Q: The target is a type II toxin-antitoxin system HicA family toxin from Deinococcus, with the sequence: MPMMLMKLSIPTAHHFRKYLLDNGFELHPGRGKGDHEVWVHPEDHTRRVVLDAGRKTPKIGTFKQMLRTGRLNEADFRQA

The starting antibody Fv is: VH: EVQLQESGAELMKPGASVKISCKATGYTFTGYTMEWIKQRPGHSLEWIGEIYIGNGNTYYNEKVKGKVTFTADASSNTAYMQLSSLTSEDSAVYYCARLTSRGDYWGQGTTLTVSS VL: DIELTQSPATLSVTPGDSVSLSCRASQSVSDRLHWYQQKSHESPRLLIKYADVLQSGIPSRFSGSGSGTDFTLSINSVETEDFGVYFCQQDGKKPWTFGGGTKLDIK

Computed backbone of the complex, before any changes:
């Protein structure tokens, strides 16, 4: 299945948190507001992801921004 | 190897104050929050609160407001919890802990006994 | 404060049995529910984080499930070293809270 033909599958907040853990991210121990979580990579602090734990599934625009700010691979979320 | 070493057991009289220490080794002390947790004999664990070492910001459980003060000394990698105006209700084991998304590290516990 | 209610209070089993321990939250904690084991005279030890993520170094016979308000810790084929007290803990809303514990005893 060519990559361009595979659909993007937006994960739940729970699934994405597990993905962040698998990719070496840590939850920042900051003083967040509401349900927002800030995840940072300990080897490169410019890799940051803001996760809204108050939503079961992020909107597609928010999800793509999370991938960009974390420099994470969109291909990990594409399946036929 | 991450280790948290607490100060030794304390026997105190009512009305006194005590300061429990927690020395951290094996990680960047200023990058993490230290949690403090109380456990009375035969009871569950009670979260007292936390201090983010990097900036000194604290959060206290309302149940301990005015009783407890957290401090830290970044140069000695040591966090402190001071309890004031001790009563028999303060008799417990007190843990320091680093509880993160990656896992947990606990001190060995400090037993505080408050008796007349 | 979010109250965590664990049941049963005590569970007596024979090694080799499979068991499930319940934790119920008074309001949703999403997946911010974690499980600890505490043996006599020891500090707690994390088993499961975020409802179902096995902590590094914990045997695979431990597993977790649930979200929101209802959570379960499962131990497949209990071993003698598993006896002790199990606590659930939430960190979704401050103050952080612990359940009252389930004591796992040998029958």
């Amino acid at each position: 299945m060519p990559m361009m033909l595979m659909k993007l599958s937006i994960p739940t907040a729970h699934h994405f948190r597990k993905y962040l853990l698998d990719n070496g991210f840590e939850l920042h121990p900051g003083r967040g507001k509401g349900d927002h979580e800030v995840w940072v990579h300990p080897e490169d602090h410019t890799r940051r992801v803001v996760l809204d734990a108050g939503r079961k599934t992020p909107k597609i625009g928010t999800f793509k921004q999370m991938l960009r700010t974390g420099r994470l691979n969109e291909a990990d979320f594409r399946q036929a | 190897e991450v280790q948290l070493q607490e100060s030794g057991a304390e026997l105190m009289k009512p009305g006194a104050s005590v300061k429990i220490s927690c020395k951290a080794t094996g990680y960047t002390f200023t990058g993490y929050t230290m949690e403090w947790i109380k456990q009375r004999p035969g009871h569950s664990l009670e979260w007292i609160g936390e201090i983010y070492i990097g900036n000194g910001n604290t959060y206290y459980n309302e149940k301990v407001k005015g009783k407890v003060t957290f401090t830290a000394d970044a140069s000695s990698n040591t966090a402190y919890m001071q309890l004031s105006s001790l009563t028999s209700e303060d008799s417990a084991v007190y843990y320091c802990a680093r509880l993160t998304s990656r896992g947990d590290y606990w001190g060995q516990g400090t037993t505080l006994t408050v008796s007349s | 404060d979010i109250e965590l209610t664990q049941s049963p209070a005590t569970l007596s089993v024979t090694p080799g049995d499979s068991v499930s321990l319940s934790c119920r939250a008074s309001q949703s904690v999403s997946d911010r529910l974690h499980w600890y084991q505490q043996k006599s005279h020891e500090s707690p030890r994390l088993l499961i984080k975020y409802a179902d993520v096995l902590q590094s170094g914990i045997p695979s016979r431990f597993s977790g499930s649930g979200s929101g308000t209802d959570f379960t810790l499962s131990i497949n084929s209990v071993e003698t070293e598993d006896f002790g007290v199990y606590f659930c803990q939430q960190d979704g809303k401050k103050p952080w809270t612990f359940g009252g514990g389930t004591k796992l005893d040998i029958k």

A: All structures and outcomes here are computed predictions, and none has been tested by experiment.

Q: With each chain numbered sequentially, what does heavy-chain R102H do?

A: It is far inferior to the starting design by the score. In CDR-H3, the arginine hydrogen-bonds to the backbone of target L21 and lies against target E26. With histidine, the complex has no reliable predicted arrangement. The shorter side chain probably cannot reach that backbone.

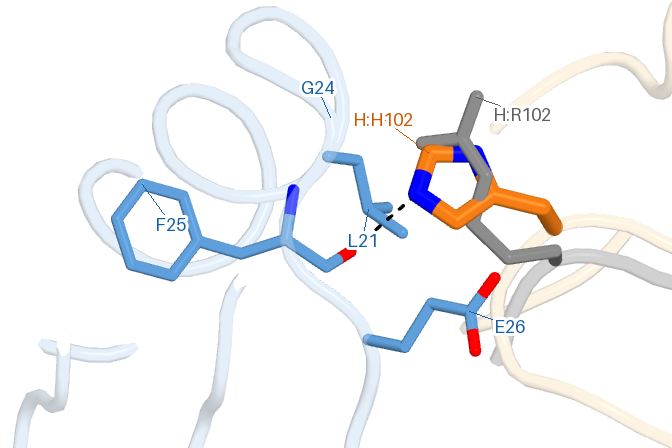
Heavy-chain R102H is shown with the old side chain in gray, the new one in orange, and target L21, G24, F25 and E26 in blue. Only one of the repeated predictions is pictured each time, with dashes for its possible hydrogen bonds; the text follows the consensus of the predictions, so the two can differ.

Q: How does heavy-chain Y32N fare?

A: The predicted effect is positive, so this becomes the parent, the design that further substitutions build on. The CDR-H1 tyrosine hydrogen-bonds to target E26, whereas asparagine only grazes target P29. Meanwhile, heavy-chain R102 gains packing against target L21 and a hydrogen bond to the backbone of target F25. Removing the bulky ring may let that arginine settle more closely.

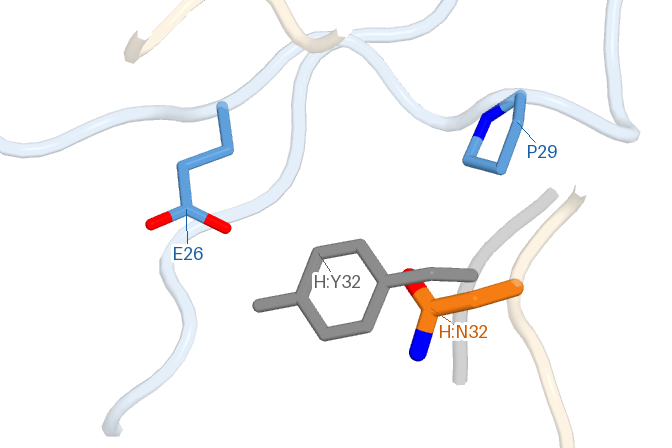
Heavy-chain Y32N appears with target E26 and P29.

Q: What about light-chain Y50R?

A: By the score, it is far inferior to the parent. This CDR-L2 tyrosine rests against target R17, L21 and W39, and the arginine variant cannot be placed with confidence. An aromatic ring plausibly suits the leucine and tryptophan, while arginine would bring a positive charge close to target R17.

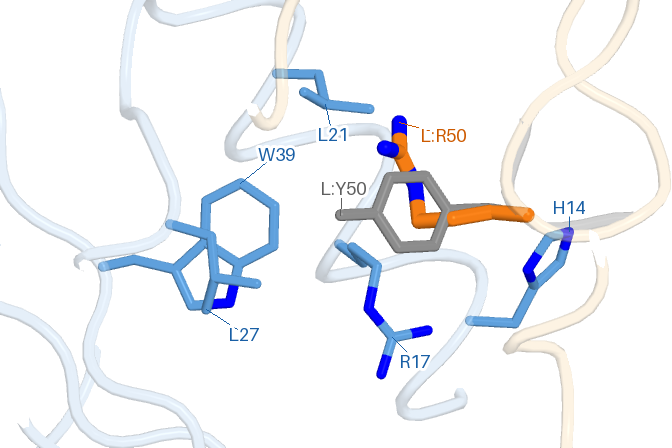
Light-chain Y50R is overlaid on the parent's pose beside target R17, L21 and W39.

Q: And light-chain K49Y, in the framework?

A: The predicted effect is strongly negative. The lysine makes only glancing contact with target L21, yet tyrosine leaves the binding geometry uncertain. So slight a contact does not explain so large a loss.

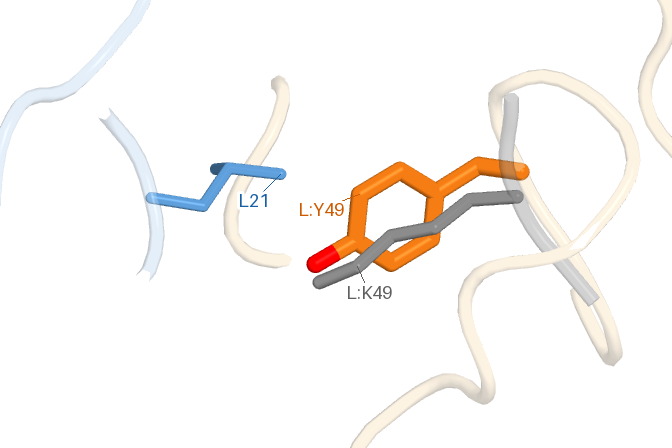
Light-chain K49Y is drawn next to target L21.

Q: What happens with light-chain Y50D?

A: It is also far inferior by the score. The ring that covers target R17, L21 and W39 is gone, and no dependable pose emerges. Aspartate could in principle pair with target R17, but both charges fare badly here, which suggests that the broad aromatic surface is what matters.

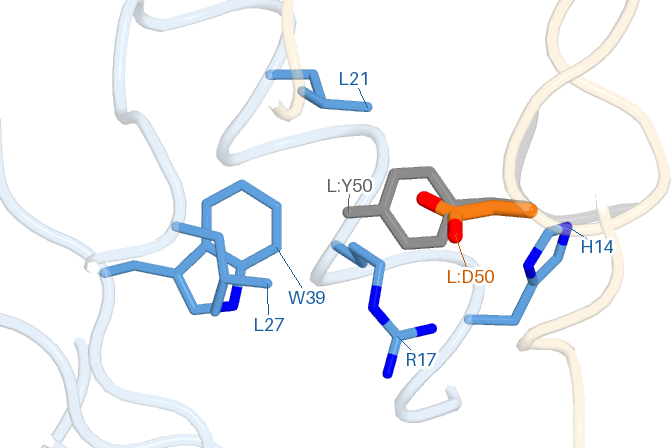
Light-chain Y50D is laid onto the parent's pose near target R17, L21 and W39.

Q: How does heavy-chain R102W compare with the parent?

A: Its predicted effect is large and negative. The parent's arginine packs against target L21 and hydrogen-bonds to the backbones of target L21 and F25. With tryptophan, the placement is unreliable. Like histidine, it has a rigid ring that probably cannot imitate a flexible arm tipped with several hydrogen-bond donors.

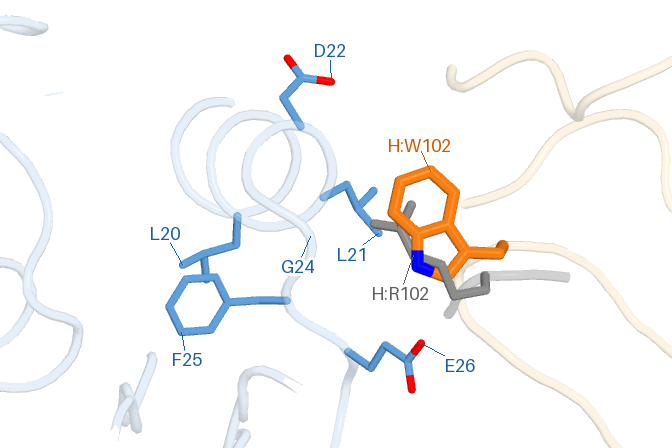
Heavy-chain R102W is superimposed on the parent's pose with target L21, F25 and E26.

Q: What does heavy-chain S101A do?

A: The variant is far inferior by the score. This CDR-H3 serine hydrogen-bonds to the backbone of target L27 and nestles against target L27 and W39. Alanine removes only the hydroxyl, yet the pose becomes uncertain, pointing to that hydrogen bond as a likely anchor.

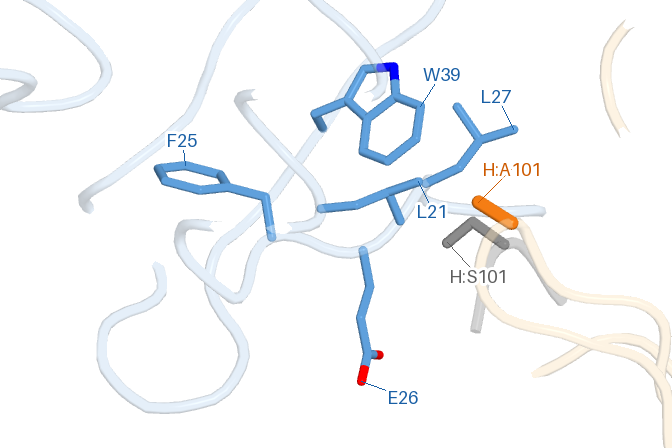
Heavy-chain S101A is shown with target L27 and W39.

Q: What comes of light-chain R32F?

A: A strongly negative effect is predicted. The CDR-L1 arginine forms a salt bridge with target E37, and the phenylalanine variant has no trustworthy pose. A neutral ring would presumably leave that glutamate without its charged partner.

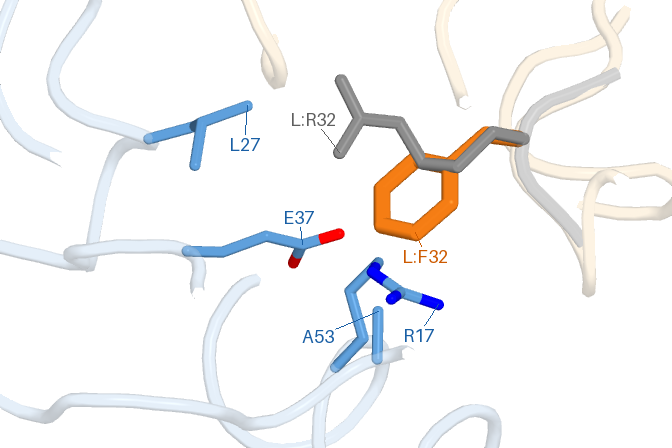
Light-chain R32F is overlaid on the parent's pose among target R17, L27, E37 and A53.

Q: And light-chain D31K?

A: That substitution is far inferior by the score. The CDR-L1 aspartate forms a salt bridge with target R17, and both packs against and hydrogen-bonds to target H14. Lysine gives no convincing arrangement, probably because reversing the charge turns attraction to target R17 into repulsion.

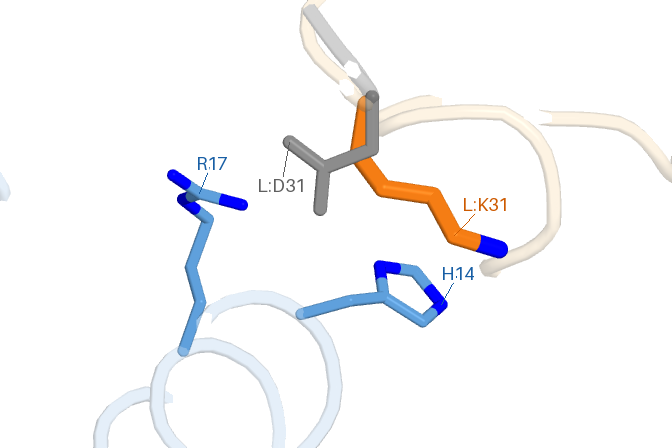
Light-chain D31K is set onto the parent's pose beside target H14 and R17.

Q: How does the trial of heavy-chain S101G turn out?

A: The predicted effect is sharply negative. Glycine lacks both the hydroxyl that bonds to the backbone of target L27 and the side-chain carbon that can lean on target L27 and W39. The complex cannot be modelled with confidence, and extra loop flexibility may add to the cost.

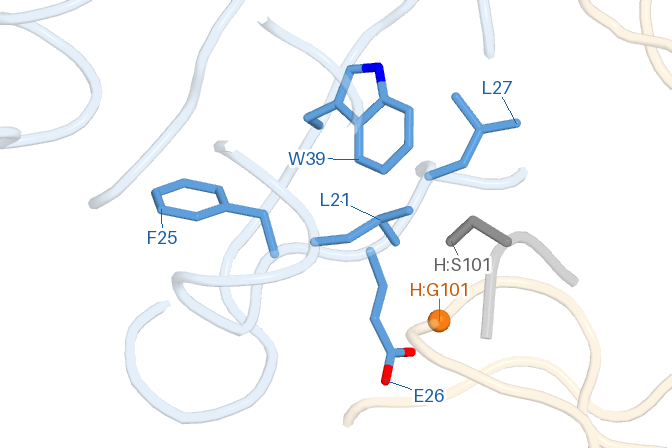
Heavy-chain S101G appears with target E26, L27 and W39.

Q: What about light-chain D31E?

A: It is superior by the score and joins heavy-chain Y32N in the parent. Glutamate keeps the salt bridge to target R17 and the packing against target H14, though aspartate's hydrogen bond is lost. Elsewhere, light-chain S30 gains a hydrogen bond to the backbone of target A53, light-chain R32 now packs against target E37, and the backbone of light-chain Y50 hydrogen-bonds to target H14. The longer acid may preserve the charge pair while letting its neighbours fit better.

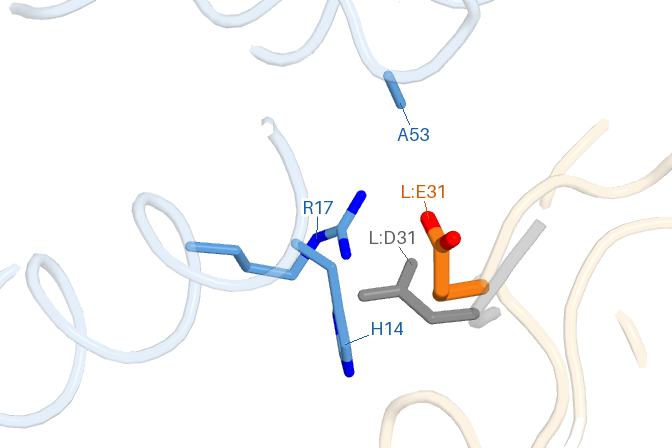
Light-chain D31E is drawn with target H14, R17 and A53.

Q: What does heavy-chain S101G do in this new parent?

A: Again it is far inferior by the score. Serine's contacts with target L27 and W39 give way to a faint touch on target E26, and the antibody shifts. Heavy-chain Y52 gains packing against target P29, and heavy-chain R98 a salt bridge with target E26. However, heavy-chain R102 loses its hydrogen bond to target F25 and its packing against target E26, and light-chain S30 loses its bond to target A53. The new contacts apparently do not compensate.

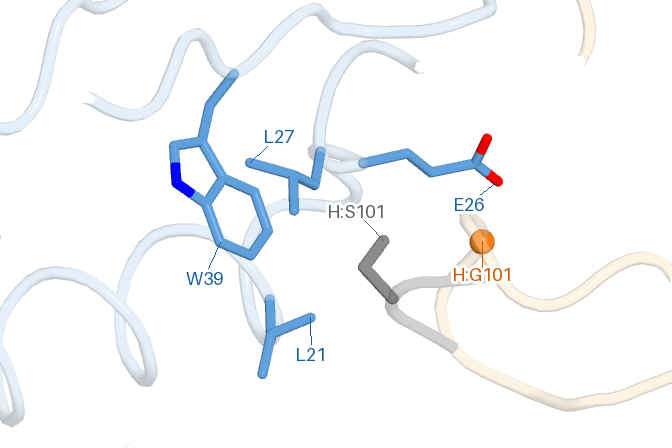
Heavy-chain S101G is shown among target L21, E26, L27 and W39.

Q: And light-chain R32F in the same parent?

A: The predicted effect remains strongly negative. Here the arginine lies against target E37 as well as forming the salt bridge, and phenylalanine again leaves the pose unresolved. The same outcome in two backgrounds strengthens the inference that this charge pair matters.

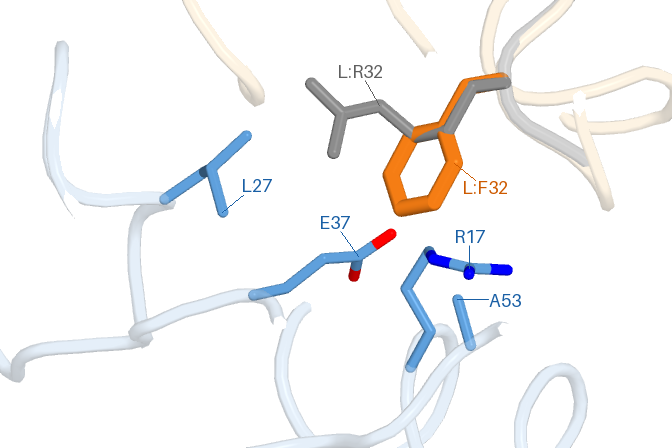
Light-chain R32F is laid onto the parent's pose with target R17, L27, E37 and A53.

Q: How does light-chain G92L fare?

A: Its predicted effect is positive, and it is carried into the parent. The CDR-L3 glycine just brushes target G34, while leucine brushes target G34, D35 and A53. Leucine might fill some space at the rim or restrain the loop, but such light contacts do not establish a reason.

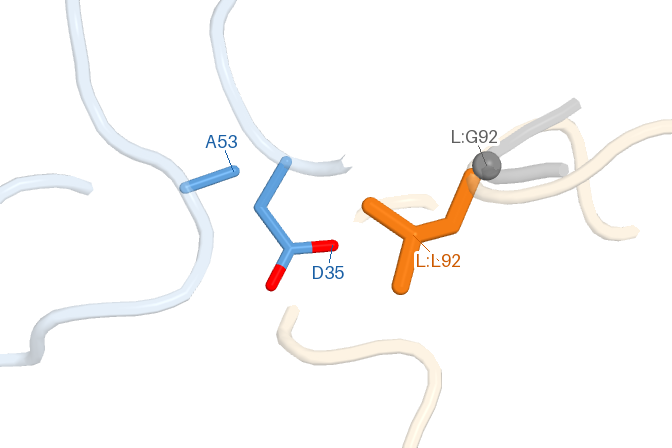
Light-chain G92L appears beside target D35 and A53.

Q: What happens with light-chain D52Y?

A: By the score, it is far inferior. The CDR-L2 aspartate forms a salt bridge with target K18, and it touches and hydrogen-bonds to target H14. The tyrosine variant cannot be positioned reliably. Lost charge and added bulk could both hurt against this basic stretch of helix.

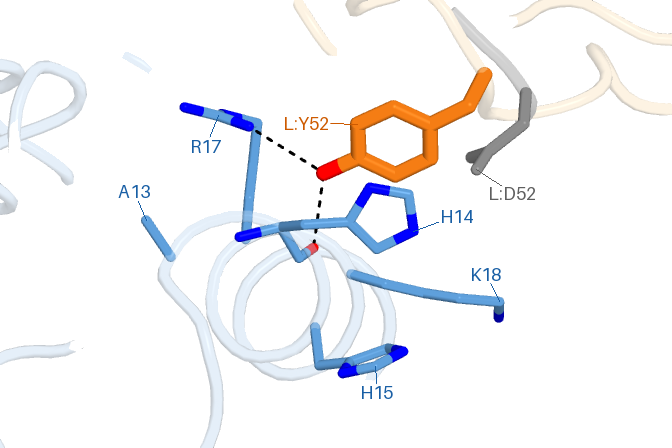
Light-chain D52Y is superimposed on the parent's pose near target H14, R17 and K18.

Q: And heavy-chain T33I?

A: The predicted effect is negative, so threonine stays. Both residues at this CDR-H1 position rest against target P29, and the contacts do not explain the difference.

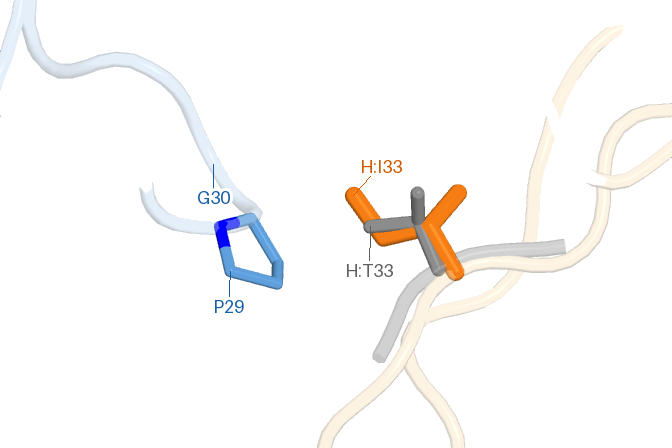
Heavy-chain T33I is drawn with target P29 and G30.

Q: What does heavy-chain S101Y do?

A: It is far inferior to the parent by the score. Serine fits against target L27 and W39 while bonding to the L27 backbone, whereas tyrosine yields no credible pose. Its hydroxyl sits at the far end of a large ring, probably too distant to make the same bond. Together with alanine and glycine, this suggests a need for a hydroxyl on a short side chain.

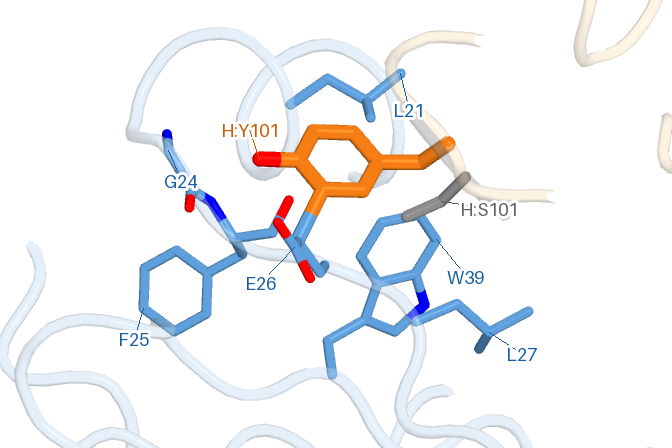
Heavy-chain S101Y is shown with target F25, E26, L27 and W39.

Q: How does light-chain L92A compare?

A: It is about level with the parent by the score, and leucine is retained. Alanine makes no lasting contact in place of leucine's light touches on target G34, D35 and A53, and light-chain S30 loses its hydrogen bond to the backbone of target A53. Those contacts therefore seem to count for little. Simply replacing the flexible glycine may matter more than side-chain size.

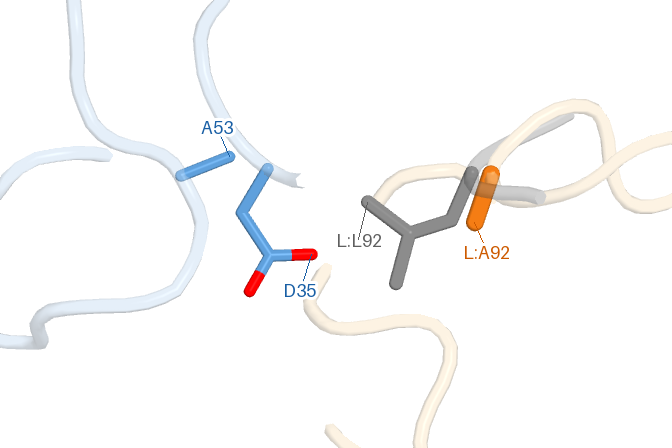
Light-chain L92A appears with target D35 and A53.

Q: Which design is best overall?

A: It combines heavy-chain Y32N with light-chain D31E/G92L. It is far superior to the start by the score, and its interface is predicted with confidence. Its sequence is: VH: EVQLQESGAELMKPGASVKISCKATGYTFTGNTMEWIKQRPGHSLEWIGEIYIGNGNTYYNEKVKGKVTFTADASSNTAYMQLSSLTSEDSAVYYCARLTSRGDYWGQGTTLTVSS VL: DIELTQSPATLSVTPGDSVSLSCRASQSVSERLHWYQQKSHESPRLLIKYADVLQSGIPSRFSGSGSGTDFTLSINSVETEDFGVYFCQQDLKKPWTFGGGTKLDIK

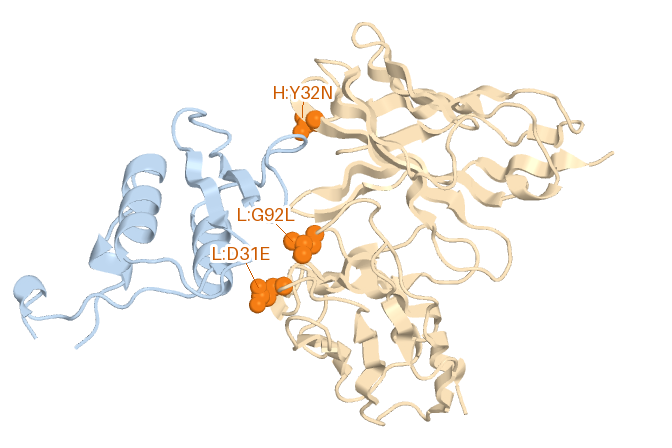
The whole final complex is shown with the target in pale blue, the binder in pale orange, and the side chains that differ from the start as orange spheres.

Q: What does this target want from a binder?

A: The predictions favor a CDR-H3 that hydrogen-bonds to the target's backbone: small heavy-chain S101 for target L27, and long heavy-chain R102 for target L21 and F25. They also favor the aromatic ring of light-chain Y50 across target R17, L21 and W39.

Around that core, they favor complementary charges, with light-chain E31 facing target R17, light-chain D52 facing target K18, and light-chain R32 facing target E37. Glutamate is preferred to aspartate at light-chain 31, asparagine to tyrosine at heavy-chain 32, and threonine to isoleucine at heavy-chain 33. Leucine and alanine serve about equally at light-chain 92.

The changes to avoid, as modelled, are removing or displacing the hydroxyl of heavy-chain S101, putting a charge at light-chain 50, reversing the charge at light-chain 31, and replacing heavy-chain R102 or light-chain R32, K49 or D52 with an aromatic ring.